# A nanobody against an acylphosphatase-like domain

The target is an acylphosphatase-like domain-containing protein from unclassified Bacteroidota.

Target sequence: MSMKKLPSPASFTNTRDHVRINLSGAFSPNVNILFEVYRKAIDLQLRGSVKKQAENQTQILIEGNSGDIESFMKWITILTEKQEKSIKVEKPEVWINYQDFRIINSIK

Starting nanobody sequence: QVQLVESGGGLVRTGGSLRLSCAASGSDVRIVLAKWYRQAPGLQREWIATIYTKDYIEYASSVEGRFTGSRENEETVYLYLNNLEPEDTAVYYCEVYLARTRRDYWGQGTQVTVSS

Predicted complex (target, then binder):
């Protein structure tokens, strides 16, 4: 057994990546999903945006290290599990190359 | 007590197909995210696929188009291996992240051997 070959080394996840996450369904009034996503993205040093795409739809765009995106995916899946949300993940065809993470309130 | 078991490996001829499964057992074993890896003797472990949702799966370029990941329920994920070649011979491992424990688990692996 090689000392340096572990089953899940972080080095497999140290490339840049980007995903679009669409959440469908209404969160309860006591859940501020935009702020929760903002805070988590900042904690993981991810860039991108979160917004209400339409009634009962939230769109999240994240760019960054693929290990941090994986951590975000683990978190958002658990968060939405208890809210009975539908989650869809896609890979955008183009990089937006965000310079920060922001909440976008573009409905209206 | 959470246990993770890979199965479905075996001996198959070139061009053949296999279905690998990775099943979590224990109390409340909902899989959030799963990965497949393989390791041939003397080689470094190779990432093959990450199953995020039933509809979003990322693949390594070496297997894209031939291998298909899936998840049909919350406790089990699969890897369908098609058009197998001798170079696909390896021990295949899955890694799963579980919702309740928020931990990663690995199985013992399942051997796939492709003969000419």
């Amino acid at each position: 057994m090689s000392m340096k070959k572990l089953p899940s080394p972080a080095s497999f996840t140290n490339t840049r990546d980007h995903v679009r996450i669409n959440l469908s369904g209404a969160f309860s009034p006591n859940v501020n999903i935009l702020f929760e996503v903002y805070r988590k993205a900042i904690d993981l040093q991810l860039r991108g945006s979160v917004k209400k795409q339409a009634e009962n739809q939230t769109q999240i765009l994240i760019e960054g290290n693929s290990g941090d995106i994986e951590s975000f995916m683990k978190w958002i899946t658990i968060l939405t599990e208890k809210q009975e949300k539908s989650i869809k993940v896609e890979k955008p065809e183009v990089w937006i190359n965000y310079q920060d993470f922001r909440i976008i309130n573009s409905i209206k | 007590q959470v246990q993770l078991v890979e199965s479905g490996g075996g001996l198959v001829r070139t061009g053949g197909s296999l279905r690998l499964s990775c099943a979590a057992s224990g109390s409340d074993v909902r899989i959030v995210l799963a990965k497949w890896y393989r390791q041939a003797p003397g080689l470094q472990r190779e990432w093959i696929a990450t199953i995020y949702t039933k509809d979003y799966i990322e693949y390594a370029s070496s297997v894209e188009g031939r291998f298909t990941g899936s998840r049909e329920n919350e406790e089990t994920v699969y890897l369908y291996l098609n058009n197998l070649e001798p170079e696909d011979t390896a021990v295949y491992y899955c890694e799963v992240y579980l919702a309740r424990t928020r931990r990663d688990y690995w199985g013992q692996g399942t051997q796939v051997t492709v003969s000419s």

Every structure and outcome here reflects a computed view of the interface, and none comes from a laboratory measurement.

## CDR1 at the target helix and CDR2 at the strands

The first mutant combines L33I, K35S and R102M (numbering is sequential along each chain, with no antibody scheme). Binder L33 grazes target E70 and K74, binder K35 forms a salt bridge with target E70, and binder R102 rests on target I78. The mutant is predicted to bind less strongly than the parent sequence, meaning the best design so far, and is dropped. It has no reliable modelled pose. Losing the salt bridge is a plausible cause, though the three mutations cannot be separated.

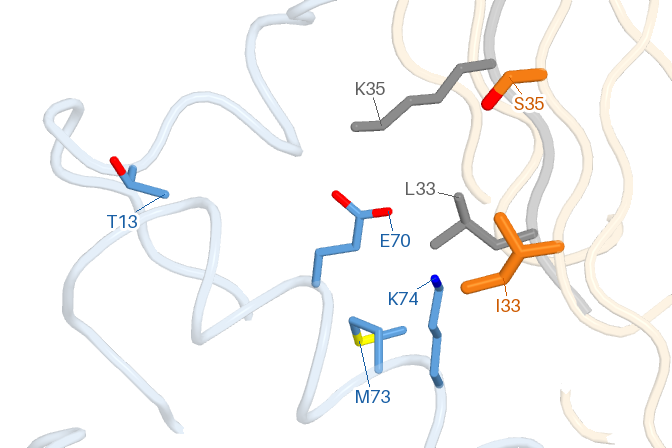
L33I and K35S near target E70, M73 and K74, with old side chains in gray, new ones in orange and target residues in blue. These views use one predicted model apiece and draw its polar contacts as dashes; the discussion ignores those that don't recur across predictions.

Y56H changes a CDR2 tyrosine that lies against target V19, V89, E90 and K91. The binder with Y56H is expected to bind about as avidly as the parent sequence, which stays in place. The pose shifts, and the smaller ring retains only the contact with target V89. The contacts do not explain why this costs so little.

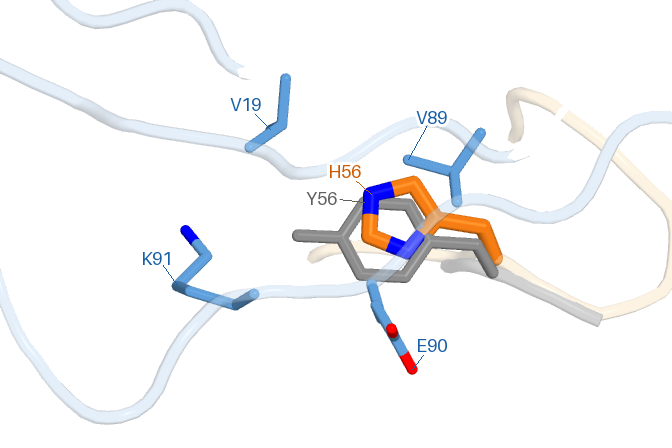
Y56H beside target V19, V89, E90 and K91.

L33K replaces the leucine that brushes target E70 and K74. The predicted interaction loses a great deal of strength against the parent sequence, and no dependable pose emerges. Although lysine could in principle pair with target E70, it may be repelled by target K74 or leave a charge in a spot better suited to a nonpolar group.

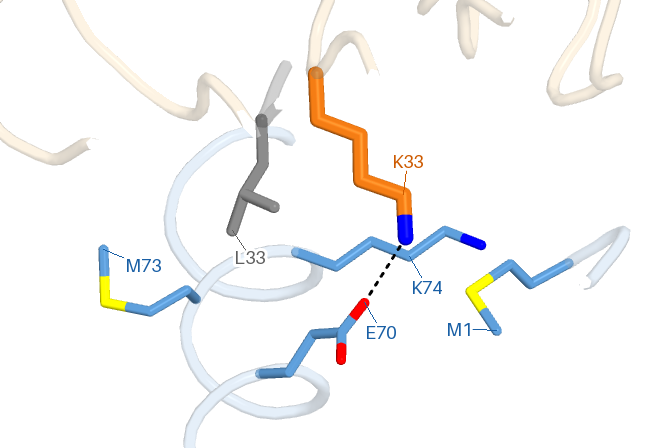
L33K near target E70, M73 and K74.

Y56H returns together with I57A and E58T. Binder Y56 covers the patch around target V19 and V89, binder I57 has no lasting contact, and binder E58 pairs with target K91 while sitting near the like charge of target D17. Against the parent sequence, this mutant wins on predicted affinity by a wide margin, and all three mutations are carried forward.

In a shifted pose, binder H56 and T58 both hydrogen-bond to target D17. The histidine also bonds to the backbone of target H18 and lies against target V19, E90 and K91, while binder A57 just reaches that lysine. Elsewhere the binder gains contacts with target L6, P9 and F12, although its V32 leaves target K74 and I78. Since Y56H alone is neutral, the gain seems to need at least one of its neighbours. A reasonable inference is that target D17 prefers neutral hydrogen-bond partners to a nearby acid.

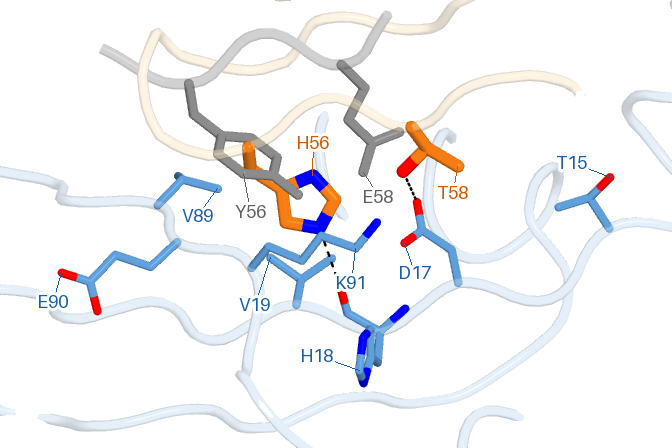
Y56H and E58T with target D17, H18, V19 and K91.

## The helix around target K74 and its flanking contacts

Y97K alters a CDR3 tyrosine that leans on target K74. In the prediction, it renders the binder far less potent at binding the target than the parent sequence, and the complex cannot be placed with confidence. An aromatic ring can lie along a lysine's aliphatic stem and interact favorably with its charge, whereas a second lysine probably brings repulsion.

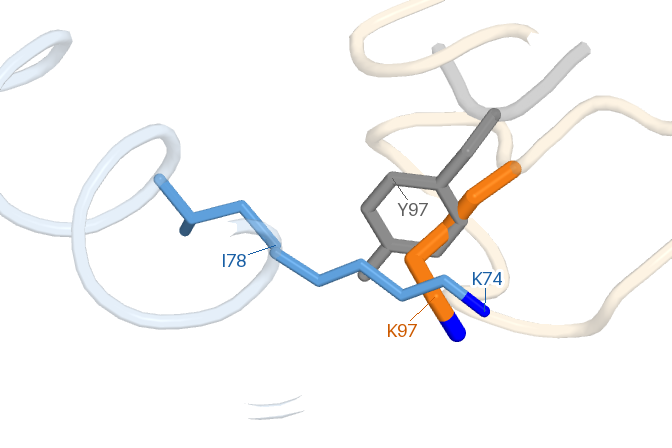
Y97K next to target K74 and I78.

The next mutant carries R30N, H56L and Y97F. Binder R30 forms a salt bridge with target E81, binder H56 hydrogen-bonds to target D17 and H18, and binder Y97 contacts target K74. When binding is computed, the mutant binds much less strongly than the parent sequence. Its pose is uncertain. Leucine has neither histidine's ring nor its hydrogen-bonding groups, which makes H56L a suspect, but no mutation is isolated here.

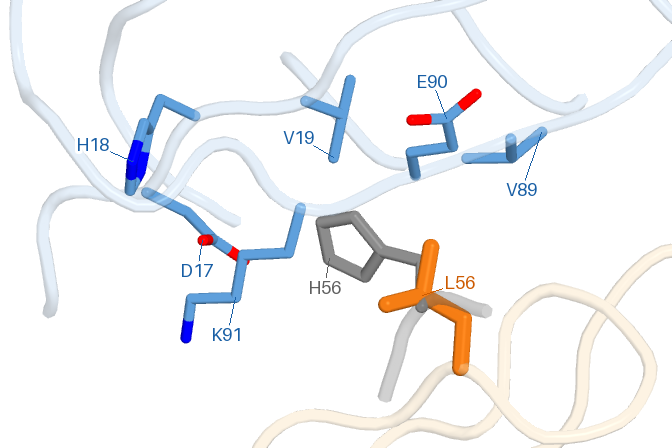
H56L among target D17, H18, V19 and V89.

Y52N, T58Q and Y97P replace a ring lying on target E70 and M73, a hydrogen-bond partner of target D17, and the ring against target K74, respectively. This binder is expected to bind far less avidly than the parent sequence. There is no trustworthy pose to inspect, but removing two aromatic side chains probably strips away packing surface, and proline may distort the strand leading into CDR3.

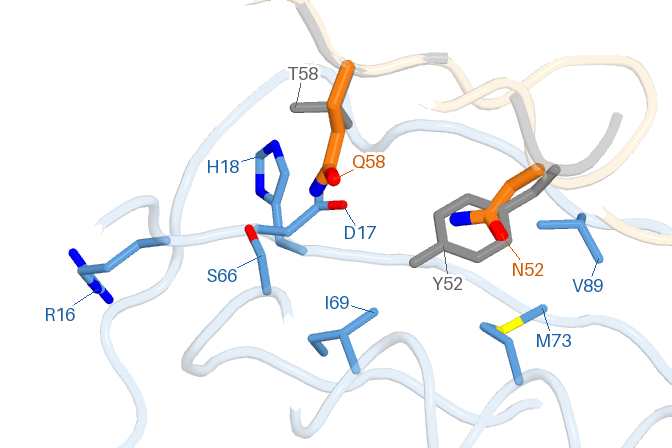
Y52N and T58Q laid onto the parent sequence's pose, with target D17, I69 and M73.

H56P, R102T and D104E span CDR2 and CDR3. Binder H56 bonds to target D17 and H18, binder R102 touches target I78 near the like charge of target K82, and binder D104 bridges target K5 and K74. The modelled interaction loses much of its strength relative to the parent sequence and settles into no clear pose. Proline would remove the histidine's bonds and constrain the backbone, though the CDR3 mutations may also contribute.

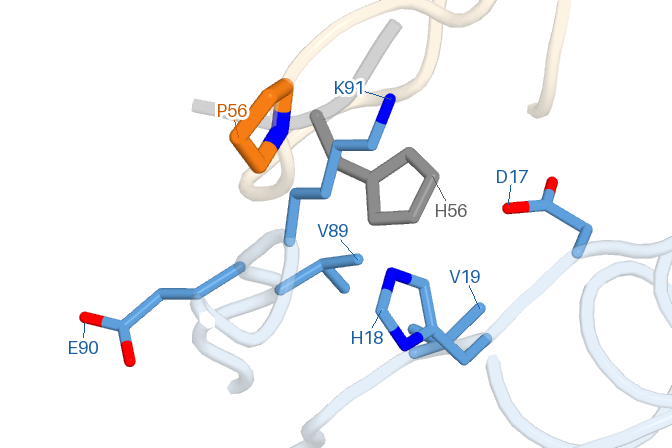
H56P laid onto the parent sequence's pose, with target D17, H18, V19 and K91.

R30P changes only the CDR1 arginine paired with target E81. Against the parent sequence, the mutant loses heavily on predicted affinity. The proline makes no stable contact, and distant contacts disappear as well: binder K35 leaves target F12, and binder W47 leaves target P9 and S11. This spread suggests that proline alters the loop's shape or the binder's seating, beyond simply removing a salt bridge.

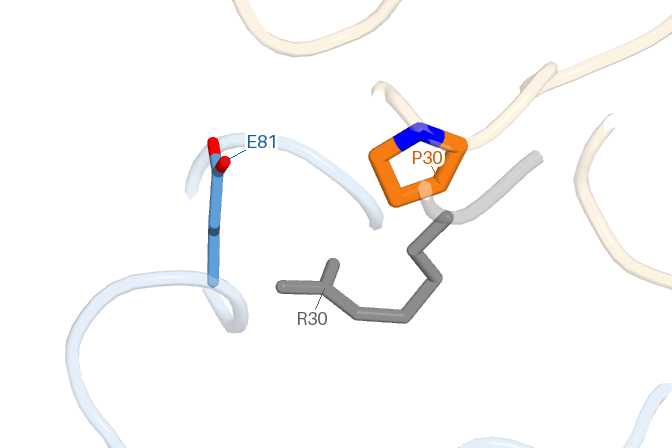
R30P and target E81.

E95Q, R102W and D104N remove three charges from CDR3. Binder E95 lightly contacts target K5, binder R102 sits on target I78, and binder D104 pairs with target K5 and K74. Together they are predicted to render the binder much less potent at binding than the parent sequence. No reliable pose results. The target's two lysines probably miss their acidic partners, and the bulky tryptophan could add to the problem.

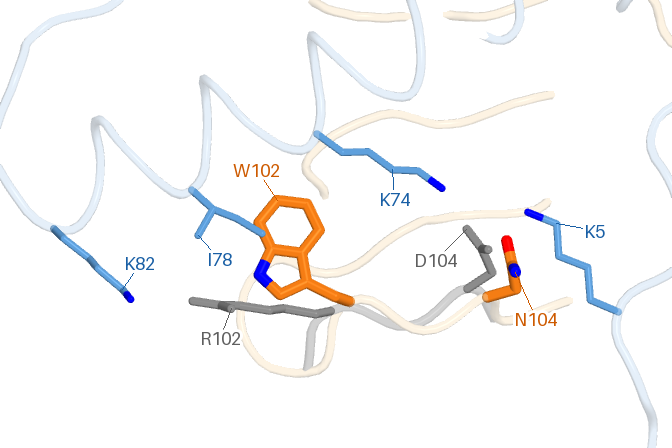
R102W and D104N laid onto the parent sequence's pose, with target K5, K74, I78 and K82.

## CDR2 between target F12, D17 and V89

R30S, Y52F and T58S each trim a side chain. The original residues contact target E81, target E70 and M73, and target D17, respectively. Assessed for binding, the mutant is predicted to hold the target far less strongly than the parent sequence. Binder F52 keeps the tyrosine's packing, but neither serine makes a steady contact, and the same contacts with target P9, S11 and F12 vanish as with R30P. Threonine's methyl group may help aim its hydroxyl at target D17, although the other mutations could share the blame.

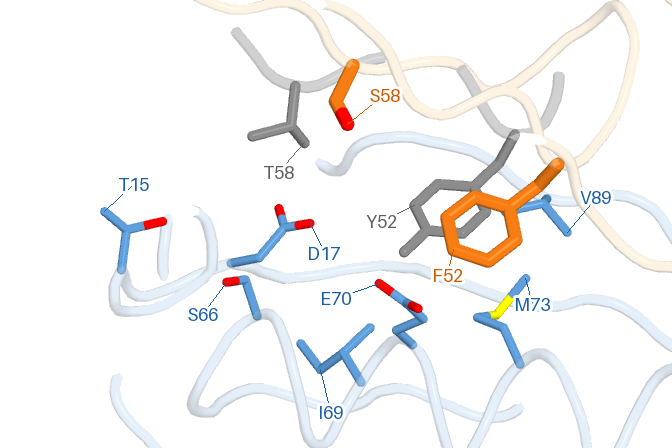
Y52F and T58S with target D17, E70 and M73.

T50I replaces a threonine that only skims target F12. The binder with T50I is expected to bind more avidly than the parent sequence, and the mutation is kept. Isoleucine packs against target F12 and E70, probably filling space beside the phenyl ring that the smaller, polar threonine leaves open. Binder K35 gains a hydrogen bond to target S8, and binder Y52 trades its contact with target E70 for packing on target I69 and a bond to target D17. Binder W47 and D55 lose their packing against target P9 and E90, respectively.

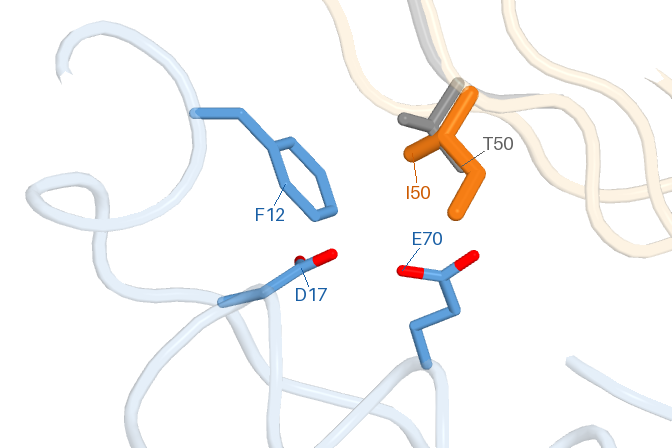
T50I near target F12, D17 and E70.

I50T and H56Y restore two starting residues, here alongside Y97F. Binder I50 sits against target F12 and E70, binder H56 against target V19 and V89 through K91, and binder Y97 against target K74. The computed interaction is far weaker than that of the parent sequence. The pose shifts, the threonine has no steady partner, and contacts with target P7, S8 and P9 are lost. Yet binder Y56 hydrogen-bonds to target D17 and H18, and binder F97 reaches target I78 as well as K74. Undoing T50I likely explains part of the loss, and attractive local contacts do not guarantee a better interface overall.

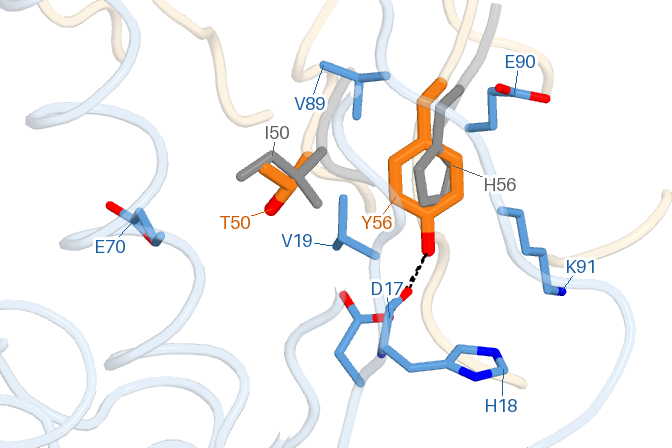
H56Y and I50T with target D17, H18, V19, E70 and V89.

R30N and Y97F appear again, this time with T53L. In the parent sequence, binder R30 pairs with target E81, binder T53 touches target V89, and binder Y97 lies on target K74. Against that sequence, the mutant wins on predicted affinity, and all three mutations are carried forward.

Binder N30 only grazes target E81, so the salt bridge is dispensable in this setting. Binder L53 stays on target V89, and binder F97 covers target K74 and I78. Binder Y52 gives up its bond to target D17 for one to the backbone of target E70. The backbone of binder A57 gains a bond to target K91, while that of binder W47 loses one to target S11. Better nonpolar matching at target V89 and I78 may explain the gain, though no single mutation can be credited. The result also strengthens the suspicion of H56L in the earlier mutant with R30N and Y97F.

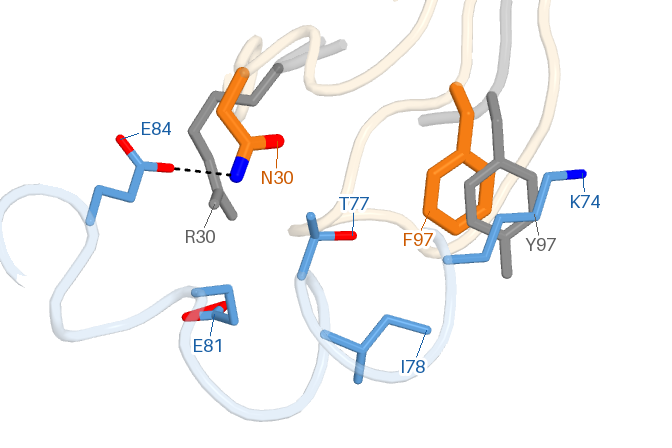
Y97F and R30N with target K74, T77, I78 and E81.

## Contacts around target K5, M73 and K74

N30Y, E95Y and R102T change the asparagine near target E81, a glutamate now salt-bridged to target K5, and the arginine on target I78. They render the binder less potent than the parent sequence in predicted binding. Binder Y30 finds no stable partner, binder Y95 hydrogen-bonds to target K74, and binder T102 still touches target I78. Contacts with target S8 and P9 are lost, along with some packing on target K5, which suggests a looser hold on the target's N-terminal segment.

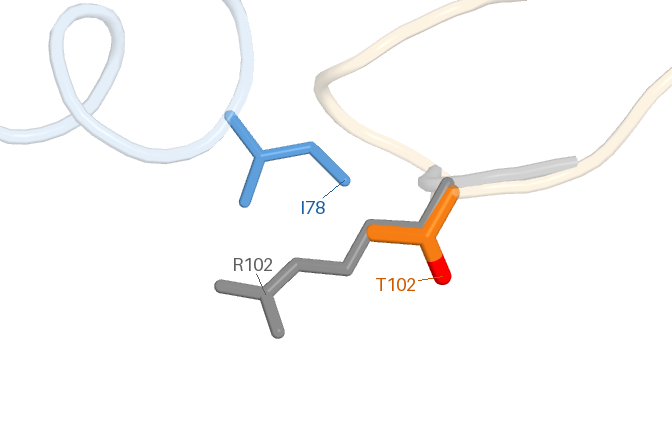
R102T beside target I78.

L33K is next combined with Y52V and D55M. Binder L33 now rests on target K74, binder Y52 lies across target I69, E70 and M73, and binder D55 skirts target V89 through K91. This binder is expected to bind much less avidly than the parent sequence, and its pose is unresolved. L33K is already damaging alone in the starting design, and valine probably cannot cover the helix surface that tyrosine does.

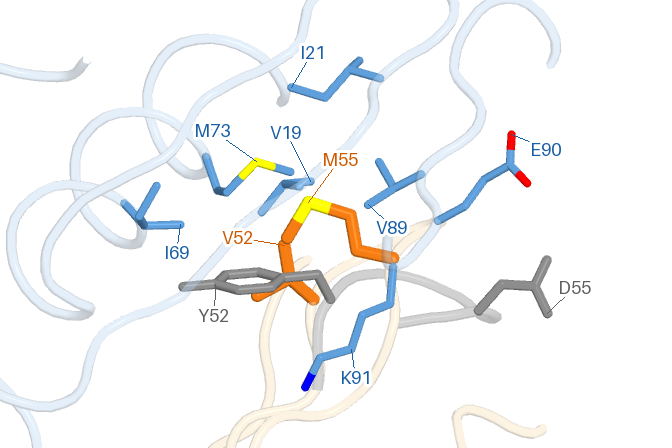
Y52V and D55M laid onto the parent sequence's pose, with target I69, M73, V89 and E90.

D104E adds one methylene group to the acid that bridges target K5 and K74. The predicted interaction loses a large amount of strength against the parent sequence. Glutamate keeps both salt bridges, so the local contacts do not explain the drop. Binder W47 does lose target T15, and binder Y52 loses its packing and hydrogen bond with target E70, so accommodating the longer side chain may disturb the fit elsewhere.

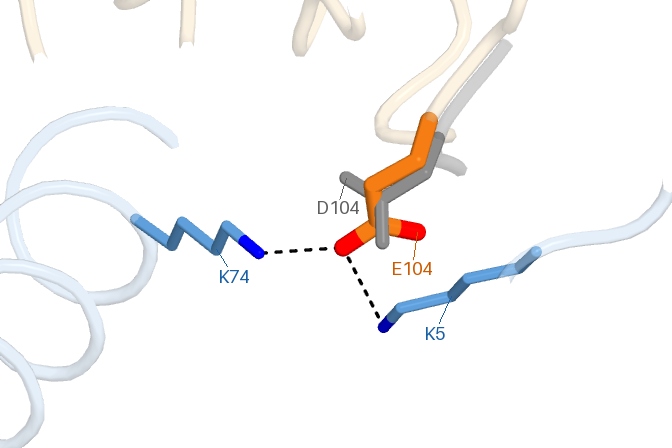
D104E with target K5 and K74.

## The whole interface

The best design carries R30N, T50I, T53L, Y56H, I57A, E58T and Y97F. Its interface is modelled with confidence, and it is predicted to bind far more strongly than the starting nanobody.

Final sequence: QVQLVESGGGLVRTGGSLRLSCAASGSDVNIVLAKWYRQAPGLQREWIAIIYLKDHATYASSVEGRFTGSRENEETVYLYLNNLEPEDTAVYYCEVFLARTRRDYWGQGTQVTVSS

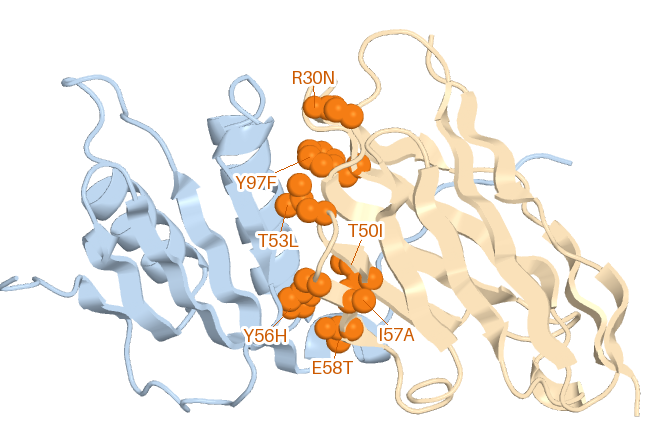
The final complex, with the target in pale blue, the binder in pale orange and side chains that differ from the start as orange spheres.

In CDR2, the predictions favor a nonpolar side chain at binder position 50 against target F12, the only gain traced to a single mutation. They also favor an aromatic residue, binder Y52, on the helix at target I69 and M73, and hydrogen-bonding residues without negative charge, binder H56 and T58, by target D17 and H18. Binder L53 and A57 belong to the favored combinations, but their separate contributions are unknown.

Around target K74, the predictions favor leucine at binder position 33 and an aromatic ring at 97. The best design also pairs binder K35 with target E70, binder E95 with target K5, and binder D104 with target K5 and K74. At binder position 104 length appears to matter as well as charge, with aspartate strongly preferred to glutamate. A salt bridge to target E81 appears optional.

The clearest things to avoid in the binder are lysine at 33 or 97, proline at 30 and glutamate at 104, each sharply disfavored on its own. With less certainty, because the evidence comes from combined mutations, the predictions also argue against an acid at 58, small side chains at 52, leucine or proline at 56, and removing the charges at 35, 95 and 104.